# Reading an antibody interface on ribosomal protein eL18

A glutamate on a helix, its charged side chain close to small and nonpolar neighbours, marks this site on large ribosomal subunit protein eL18 from Methanosphaerula palustris. The binder is an antibody Fv, followed here through a ranked series of variants. Every structure and outcome is a computed estimate, plausible perhaps, but never measured.

Target sequence: MTGRVKKTNPRLTSLITTLKDASRTGEVKIWRDIANRLEASTSAHAEVNISKINRYAAEGETILVPGKVLGSGMLNQSVRVAALNFSESAVSKIAKAQGTCMTIEELLANNPKGSRVRILR

Starting Fv: VH: QVQLVQSGAEVKKPGASVKVSCKASGYTFTNDFMHWVRQAPGQGLEWMGYISPFRGSKKYAQNFQDRVTMTRDTSISTAYMELSRLRSDDTAVYYCARFEIGSGIIIGFGYWGQGTTVTVSS VL: DIVMSQSPSSLSASVGDRVTITCKSSQSLPEKNLGRNYLAWYQQKPGKSPKLLIYWADKRESGVPDRFSGSGSGTDFTLTISSLQPEDFATYYCQQGFFESTFGQGTKLEIK

Predicted complex (target, then binder):
């Protein structure tokens, strides 16, 4: 049974490929940058707490974490956050502040030009 | 309301090309990806690829890589799919489709064109 | 490449029956993040475009009757119609993925 579970991460592989394809015309550097960061080992992926998001959030910007959002700290403003993963507490805190959690795939689909995106690491 | 309206039916001979159009309305055309899906008679749905209208970036399914070209004209909110070197087994209904997006969140292919029948016969 | 296999390929049932259609992927689909597993079910009637029924494996699209439900994770996914109605005569497709999409071969449901 357990030997049938694929150890590679097909979502991550697909996302990286899609980001590179989206940037292939040479016009949207942010997607290539994110793809490269995600290709790095999992230990090199970002881990960003709610407190850092609260400190750096600006109105009209989407925060992009090339890694995981963790739930430590307080959030006192509405934010839009895209990441590879979120802890349950991070989702709860962002929702309570009337913000939005999205995947990097969703951000790419809805904002292919990468406008008003701030990367946090 | 989101609406995708496709060009009319086409009859082609083997070796020719066909270009199907998909005019979008009810949303900002450059904000999303447009997908193409085909369906041969009595068969299932086959994904062909997508184009991002913003800068024209695209991804084609491997089976179509050498023969398909996806383009768009942002001034008239229209996407195009061109399939070259047509064969009889390219006879199908060709759909454009767009993911439904709620508050920036991807749902599923909620919006489909009405389909364009392409018949390839000798 | 991920292959989506549906079963059965066709079936006949009577109005009021409970119907179950299965979709299996060749690879385990990613665990949900934010409750989002990009596995969807579509209904297609002859001569019409597909209609989205279920998204994220188990969420019903707006306007879809509550007799339709989806379940499953990993490699095994199920669409259930709890009390079949005459208008449910159609072919049903599963689909996985977001950018690179893969459809199952379809299940034709005929009503006796």
């Amino acid at each position: 049974m357990t030997g049938r579970v694929k150890k590679t991460n097909p979502r991550l592989t697909s996302l990286i490929t899609t980001l590179k394809d989206a940037s292939r015309t040479g016009e949207v550097k942010i997607w290539r940058d994110i793809a490269n960061r995600l290709e790095a080992s999992t230990s090199a992926h970002a881990e960003v707490n709610i407190s850092k998001i609260n400190r750096y959030a600006a109105e009209g910007e989407t925060i992009l974490v090339p890694g995981k959002v963790l739930g430590s700290g307080m959030l006192n403003q509405s934010v839009r956050v895209a990441a590879l993963n979120f802890s349950e507490s991070a989702v709860s805190k962002i929702a309570k502040a009337q913000g939005t959690c999205m995947t990097i795939e969703e951000l790419l689909a809805n904002n292919p030009k990468g406008s008003r995106v701030r990367i946090l690491r | 309301q989101v609406q995708l309206v496709q060009s009319g039916a086409e009859v082609k001979k083997p070796g020719a090309s066909v270009k199907v159009s998909c005019k979008a309305s009810g949303y900002t055309f450059t904000n999303d990806f447009m997908h193409w899906v085909r369906q041969a008679p009595g068969q299932g749905l086959e994904w062909m690829g997508y184009i991002s209208p913003f800068r024209g970036s695209k991804k084609y399914a491997q089976n179509f890589q050498d023969r398909v070209t996806m383009t768009r004209d942002t001034s008239i909110s229209t996407a195009y799919m061109e399939l070259s070197r047509l064969r009889s087994d390219d006879t199908a209904v060709y759909y454009c489709a767009r993911f439904e997006i709620g508050s920036g969140i991807i749902i599923g292919f909620g919006y489909w064109g009405q389909g364009t029948t392409v018949t390839v016969s000798s | 490449d991920i292959v989506m296999s549906q079963s059965p390929s066709s079936l006949s049932a009577s109005v009021g029956d409970r119907v179950t259609i299965t979709c299996k992927s060749s690879q385990s689909l990613p665990e949900k993040n934010l409750g989002r597993n990009y596995l969807a079910w579509y209904q297609q009637k002859p001569g019409k475009s597909p209609k989205l029924l279920i998204y994220w494996a188990d969420k019903r699209e707006s306007g879809v009757p509550d007799r339709f439900s989806g379940s499953g994770s990993g490699t095994d996914f199920t669409l259930t119609i709890s009390s079949l109605q005459p208008e449910d005569f159609a072919t049903y497709y599963c689909q996985q993925g977001f950018f690179e999409s893969t459809f199952g071969q379809g299940t034709k449901l005929e009503i006796k």

Binder residues carry H: for the heavy chain or L: for the light chain, while target residues, such as that glutamate, E106, have no prefix. Numbering is sequential along each chain and follows no antibody scheme. Each variant is made from, and compared with, the best design so far, called the parent.

## 1. What does H:K58T do in CDR-H2?

It is probably damaging to predicted binding, so the start remains the parent. The change removes a positive charge, but neither design can be placed reliably on the target, leaving no contacts to interpret.

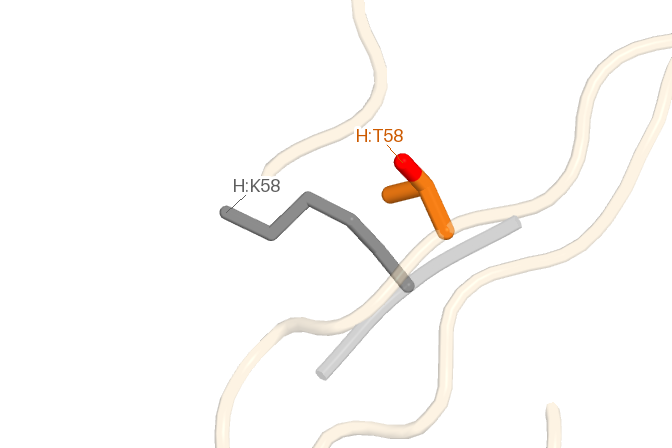
H:K58T has no target residue near enough to draw; close-ups show old side chains in gray, new ones in orange and target residues in blue. These views use one predicted model apiece and draw its polar contacts as dashes; the description keeps to bonds found in a majority of the models.

## 2. How does H:S52I + H:S57T + H:S103G + H:I105Y fare?

Computed binding goes up, and this variant becomes the parent. The Fv now takes a definite position. In CDR-H2, H:I52 rests against P112, while H:T57 lies along D21, A22 and T25 and hydrogen-bonds to T25. In CDR-H3, H:G103 grazes T100, and H:Y105 meets C101 and E106, with a hydrogen bond to the C101 backbone.

Added nonpolar surface and the tyrosine's ability to hydrogen-bond may both help, but no single change can take the credit.

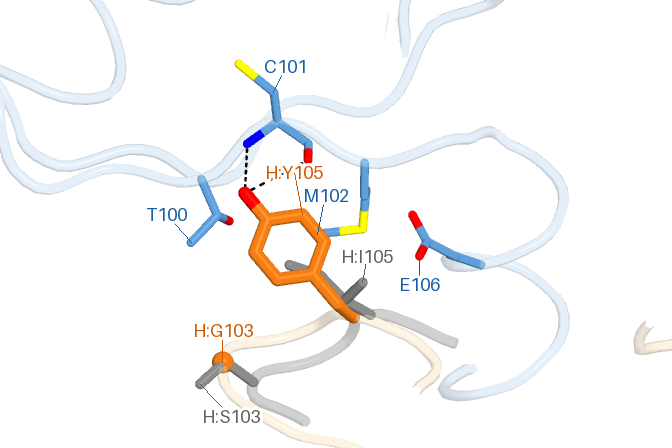
H:I105Y + H:S103G are shown with T100, C101, M102 and E106.

## 3. What follows from H:D32L in CDR-H1?

The change is predicted to diminish binding and is not kept. H:D32 only brushes A109 and P112, yet with leucine there the Fv has no dependable placement. Such faint contacts do not explain the loss.

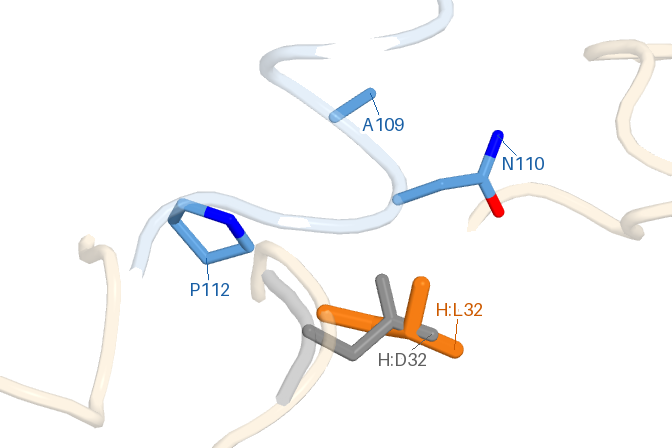
H:D32L appears beside A109, N110 and P112.

## 4. How does this parent respond to H:K58T?

The variant is expected to be a weaker binder, and lysine stays. H:K58 has no consistent contact with the target in the parent, so it is unclear why threonine leaves the arrangement of the complex uncertain.

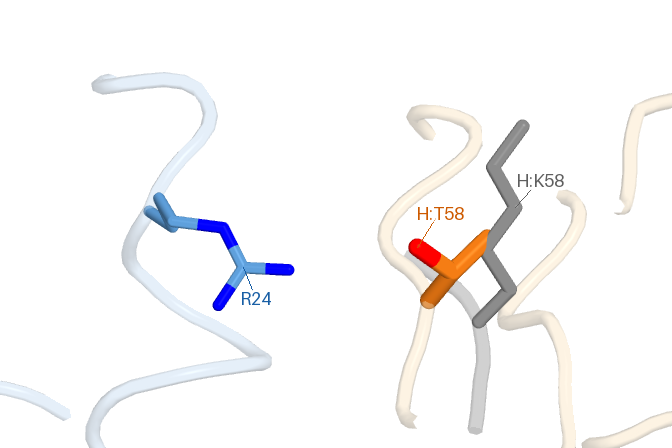
H:K58T is drawn with R24.

## 5. What happens with L:F99T in CDR-L3?

Computed binding goes down sharply, and the parent stands. The L:F99 ring lies against T18, E105 and L108, whereas the threonine variant finds no reliable position. Threonine is presumably too small and polar to cover this helical surface.

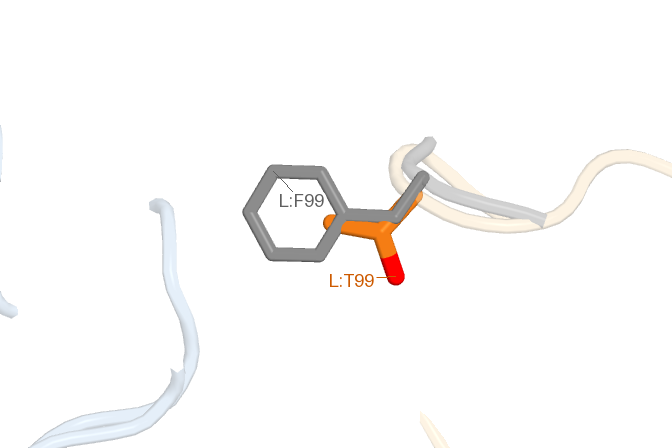
L:F99T is shown with the old binder laid onto the new pose and no target residue in drawing range.

## 6. Does L:P30L in CDR-L1 make a difference?

It is predicted to boost binding and is carried forward. Neither proline nor leucine touches the target steadily. Elsewhere, L:F98 gains contact with E106, while H:T57 loses its packing against A22, as does H:Y105 against C101 and E106. Replacing a rigid proline may let the loop settle differently, though the contacts alone do not account for the gain.

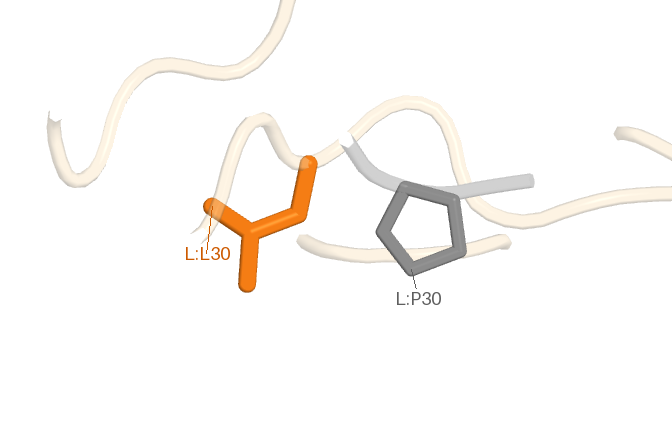
L:P30L is shown with no target residue close enough to draw.

## 7. What comes of H:T57S + H:Y105G + L:N33D + L:Y38N?

The set is predicted to be severely damaging and is dropped. In the parent, each of these residues both packs and hydrogen-bonds: H:T57 at D21 and T25, H:Y105 at T100 and C101, and, in CDR-L1, L:N33 at N85 and L:Y38 at E106. The variant cannot be placed with confidence. Losing two aromatic rings is a plausible cause, but the changes cannot be separated.

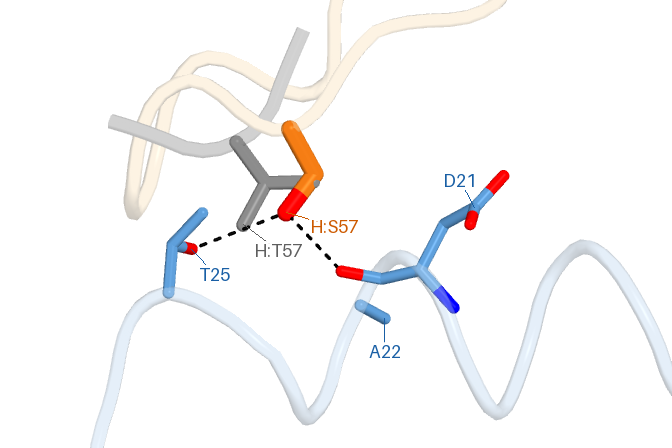
H:T57S is pictured with D21, A22 and T25.

## 8. Where does H:T30E + H:F33M + H:G104Q + H:Y105W lead?

Computed binding stays about level, and the parent is retained. In CDR-H1, H:E30 lacks threonine's hydrogen bond to K113, and H:M33 reaches only A109, where phenylalanine also covers L108 and P112.

In CDR-H3, H:Q104 keeps the backbone hydrogen bond to N110, adds one to T100 and lies against R80, T100 and M102. H:W105 still touches T100 but lacks the bond to C101. Gains and losses may cancel.

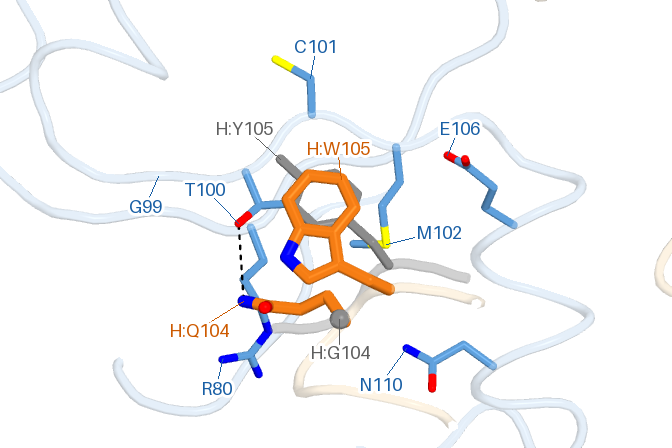
H:G104Q + H:Y105W appear with target residues including R80, T100, M102 and N110.

## 9. What is the effect of L:R36V in CDR-L1?

It is predicted to destabilize the complex greatly, so arginine stays. L:R36 forms a salt bridge with E106 and a hydrogen bond to the C101 backbone. Valine's short, uncharged side chain can do neither, and the variant has no well-defined placement. This suggests that the arginine anchors the light chain.

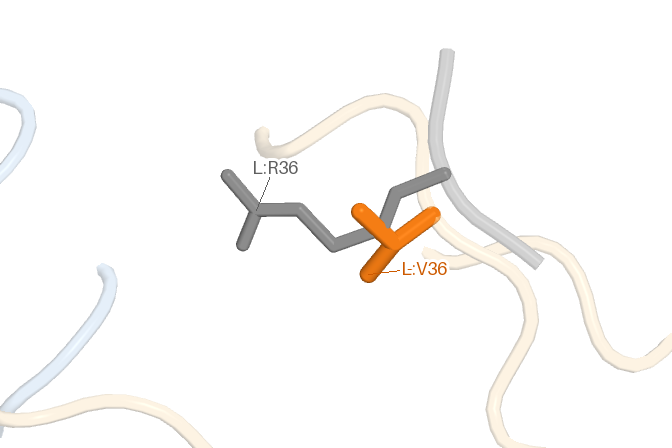
L:R36V is shown with the old binder superimposed on the new pose and no target residue near enough to include.

## 10. How does H:F33G + H:I101T + L:E31W + L:N33L compare?

This variant is expected to be a far weaker binder and is set aside. In the parent, H:F33 covers L108, A109 and P112, and H:I101 in CDR-H3 touches N110. In CDR-L1, L:E31 pairs with R11 and meets T103, while L:N33 hydrogen-bonds to N85. No trustworthy arrangement emerges for the variant. Removing a ring and polar partners together may be too much, though no one change can be blamed.

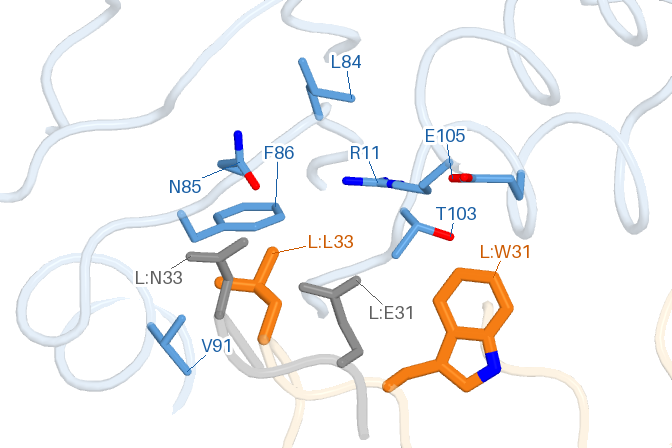
L:N33L + L:E31W are drawn with target residues including R11, N85, F86 and T103.

## 11. What does H:R55F bring to CDR-H2?

Computed binding probably goes down, and the change is left out. Arginine lies against T25 and E27, while phenylalanine meets the more nonpolar A22, V28, W31 and P112. That looks like a chemical match, so the contacts do not explain the likely loss.

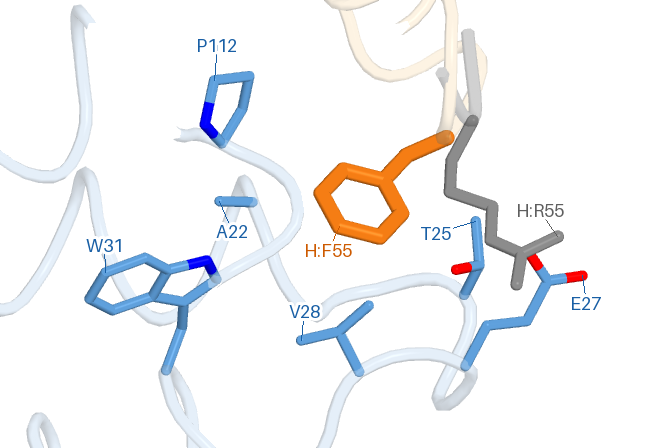
H:R55F is shown among A22, T25, E27, V28, W31 and P112.

## 12. What does H:T30E do on its own?

It is predicted to be tolerated, without displacing the parent. The hydrogen bond to K113 becomes a salt bridge. H:R55 gains hydrogen bonding to T25 and L:Q27 reaches P10, but H:F54 loses V28. The charge pair may be worth little more than the bond it replaces, since charged groups must shed water to meet.

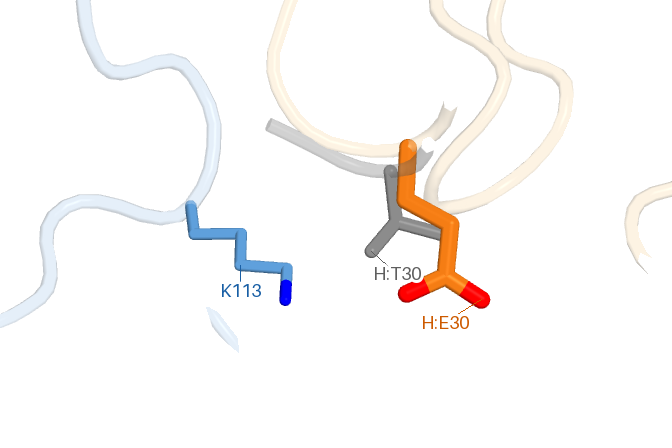
H:T30E is pictured with K113.

## 13. And what about its neighbour, H:N31E?

Predicted binding is essentially unchanged, and asparagine stays. Here too a hydrogen bond to K113 gives way to a salt bridge, with added packing. H:K59 pairs with D21 and the light chain gains contacts with P10 and R11, but H:T30 loses its bond to K113, and packing at V28 and D21 is reduced. An acid near K113 seems to offer no net benefit.

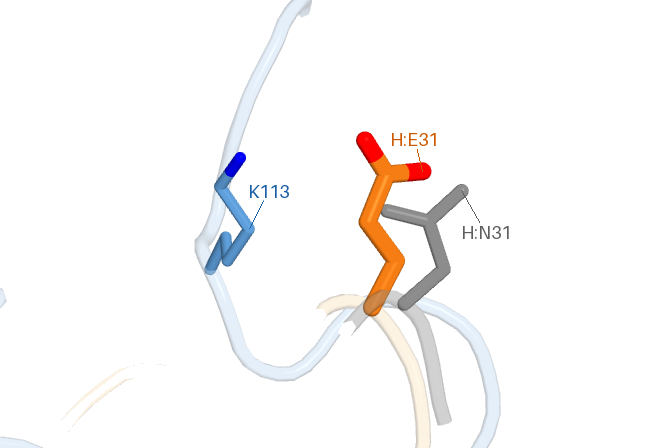
H:N31E is drawn beside K113.

## 14. How does H:F54Q in CDR-H2 turn out?

The change is predicted to be damaging and is not adopted. Phenylalanine touches V28 and K113, whereas glutamine keeps only K113. Despite new contacts at T25, P10 and F86, H:T30 loses K113, H:I52 loses P112 and H:I101 loses N110. The V28 contact also disappears in tolerated variants, so the ring may matter more for seating the surrounding loops.

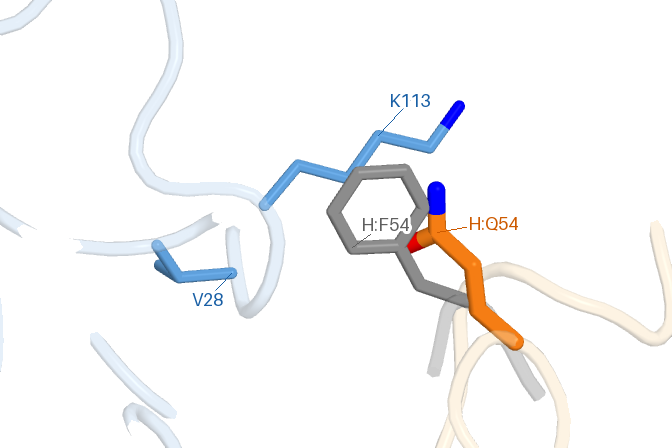
H:F54Q appears with V28 and K113.

## 15. What results from H:T57H in CDR-H2?

Computed binding holds roughly steady, so threonine remains. Histidine preserves the hydrogen bonds to T25 and the D21 backbone and extends the packing from D21 to A22 and T25. Elsewhere, contacts form with D21, E106 and A109, while H:F54 loses V28. The position appears to have room for a ring without needing one.

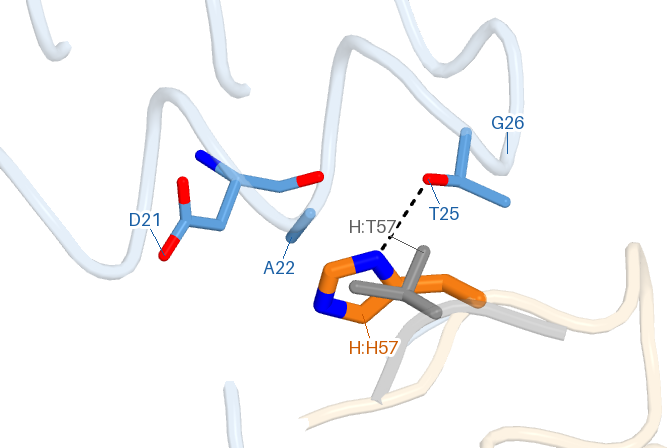
H:T57H is shown with D21, A22, T25 and G26.

## 16. How does H:R55L + H:T57Y + H:I101T + L:F99I rank?

The combination is predicted to be tolerated, about equal to the parent, and is not taken forward. H:L55 exchanges T25 and E27 for A22, G26, V28 and P112. H:Y57 lies along D21, A22 and T25 without threonine's hydrogen bonds, and H:T101 still touches N110.

L:I99 keeps only E105 from the ring's broader footprint. Isoleucine may suit this position better than threonine because it is larger and nonpolar, or the accompanying changes may compensate.

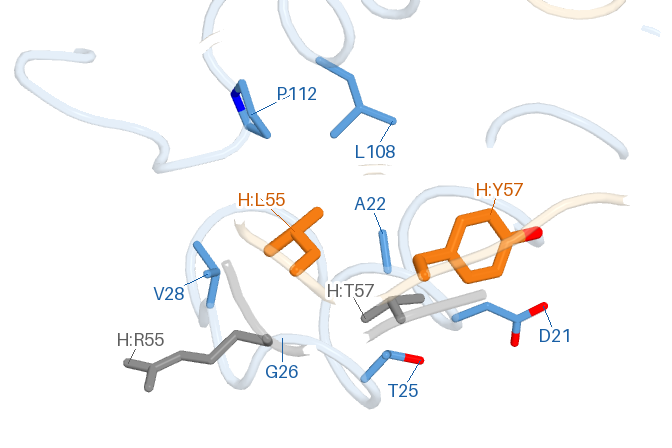
H:R55L + H:T57Y are drawn with target residues including D21, A22, T25, V28 and P112.

## 17. What does H:D32L do in the present parent?

Here it is predicted to stabilize the complex, and the variant becomes the parent. Aspartate only skims A109, N110 and P112, while leucine sits against N110. H:K59 gains a salt bridge to D21 and L:F98 reaches A109, although H:T57 loses its packing against D21.

This parent differs from that of variant 3 only by L:P30L. The value of H:L32 therefore seems to depend on the light chain, in a way the contacts do not reveal.

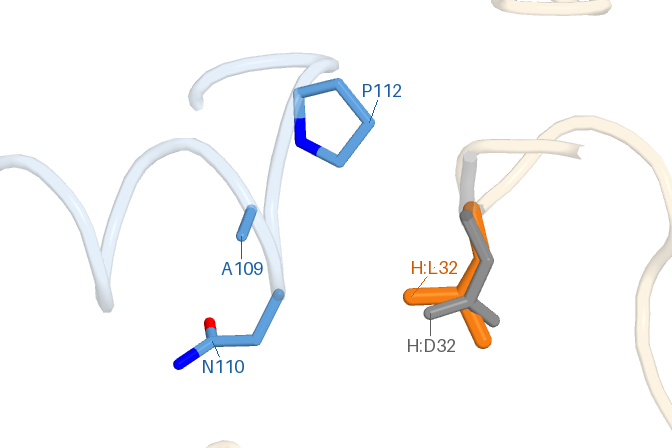
H:D32L is pictured with A109, N110 and P112.

## 18. How does H:R55S in CDR-H2 fare?

It is predicted to be slightly advantageous and is kept. In this parent, arginine touches E27 and forms a salt bridge with it, whereas serine scarcely reaches T25 and E27. Lost contacts do not explain a gain, though a small side chain may be easier to accommodate here.

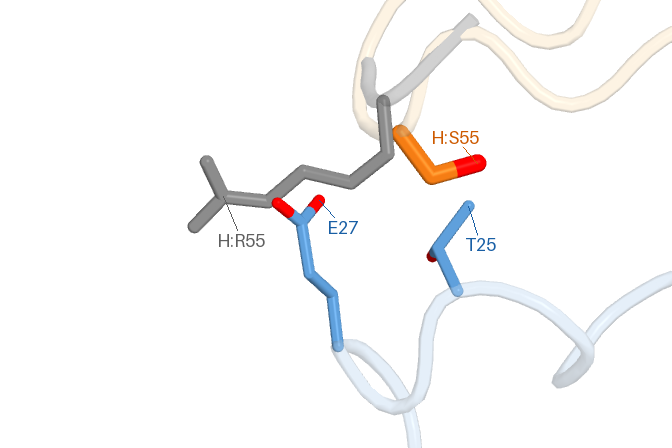
H:R55S is shown beside T25 and E27.

## Which design ranks highest?

Variant 18 does, and it is expected to be a far stronger binder than the start, with a confidently modelled interface. It carries H:D32L + H:S52I + H:R55S + H:S57T + H:S103G + H:I105Y + L:P30L.

Final Fv: VH: QVQLVQSGAEVKKPGASVKVSCKASGYTFTNLFMHWVRQAPGQGLEWMGYIIPFSGTKKYAQNFQDRVTMTRDTSISTAYMELSRLRSDDTAVYYCARFEIGGGYIIGFGYWGQGTTVTVSS VL: DIVMSQSPSSLSASVGDRVTITCKSSQSLLEKNLGRNYLAWYQQKPGKSPKLLIYWADKRESGVPDRFSGSGSGTDFTLTISSLQPEDFATYYCQQGFFESTFGQGTKLEIK

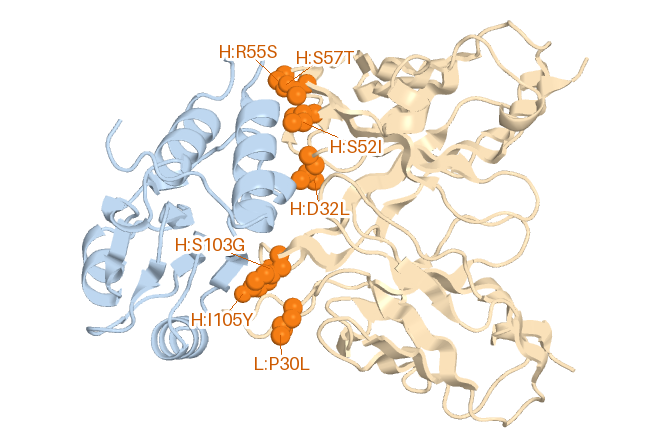
The whole final complex shows the target in pale blue and the binder in pale orange, with side chains that differ from the start as orange spheres.

## What does this target want from a binder?

The predictions favor surrounding E106 with a long, positive side chain at L:R36 and with rings at L:Y38, L:F98 and H:Y105. Of these, only the arginine is tested alone. L:R36 and H:Y105 also hydrogen-bond to the C101 backbone, while L:E31 and L:N33 supply polar partners for R11 and N85.

They also favor sizeable nonpolar side chains around L108, A109 and P112, provided by L:F99, H:F33 and H:I52, with H:F54 nearby at V28 and K113. Leucine at H:32 is favored only alongside L:L30. Lysine is preferred to threonine at H:58, although its final contact, with R24, uses only its backbone.

There is more freedom at H:30, H:31 and H:57, and a slight preference for serine at H:55. The changes to avoid are those that strip the charge and reach from L:R36 or put smaller polar residues in place of L:F99 or H:F54. An extra salt bridge or a longer list of contacts does not by itself mean stronger predicted binding.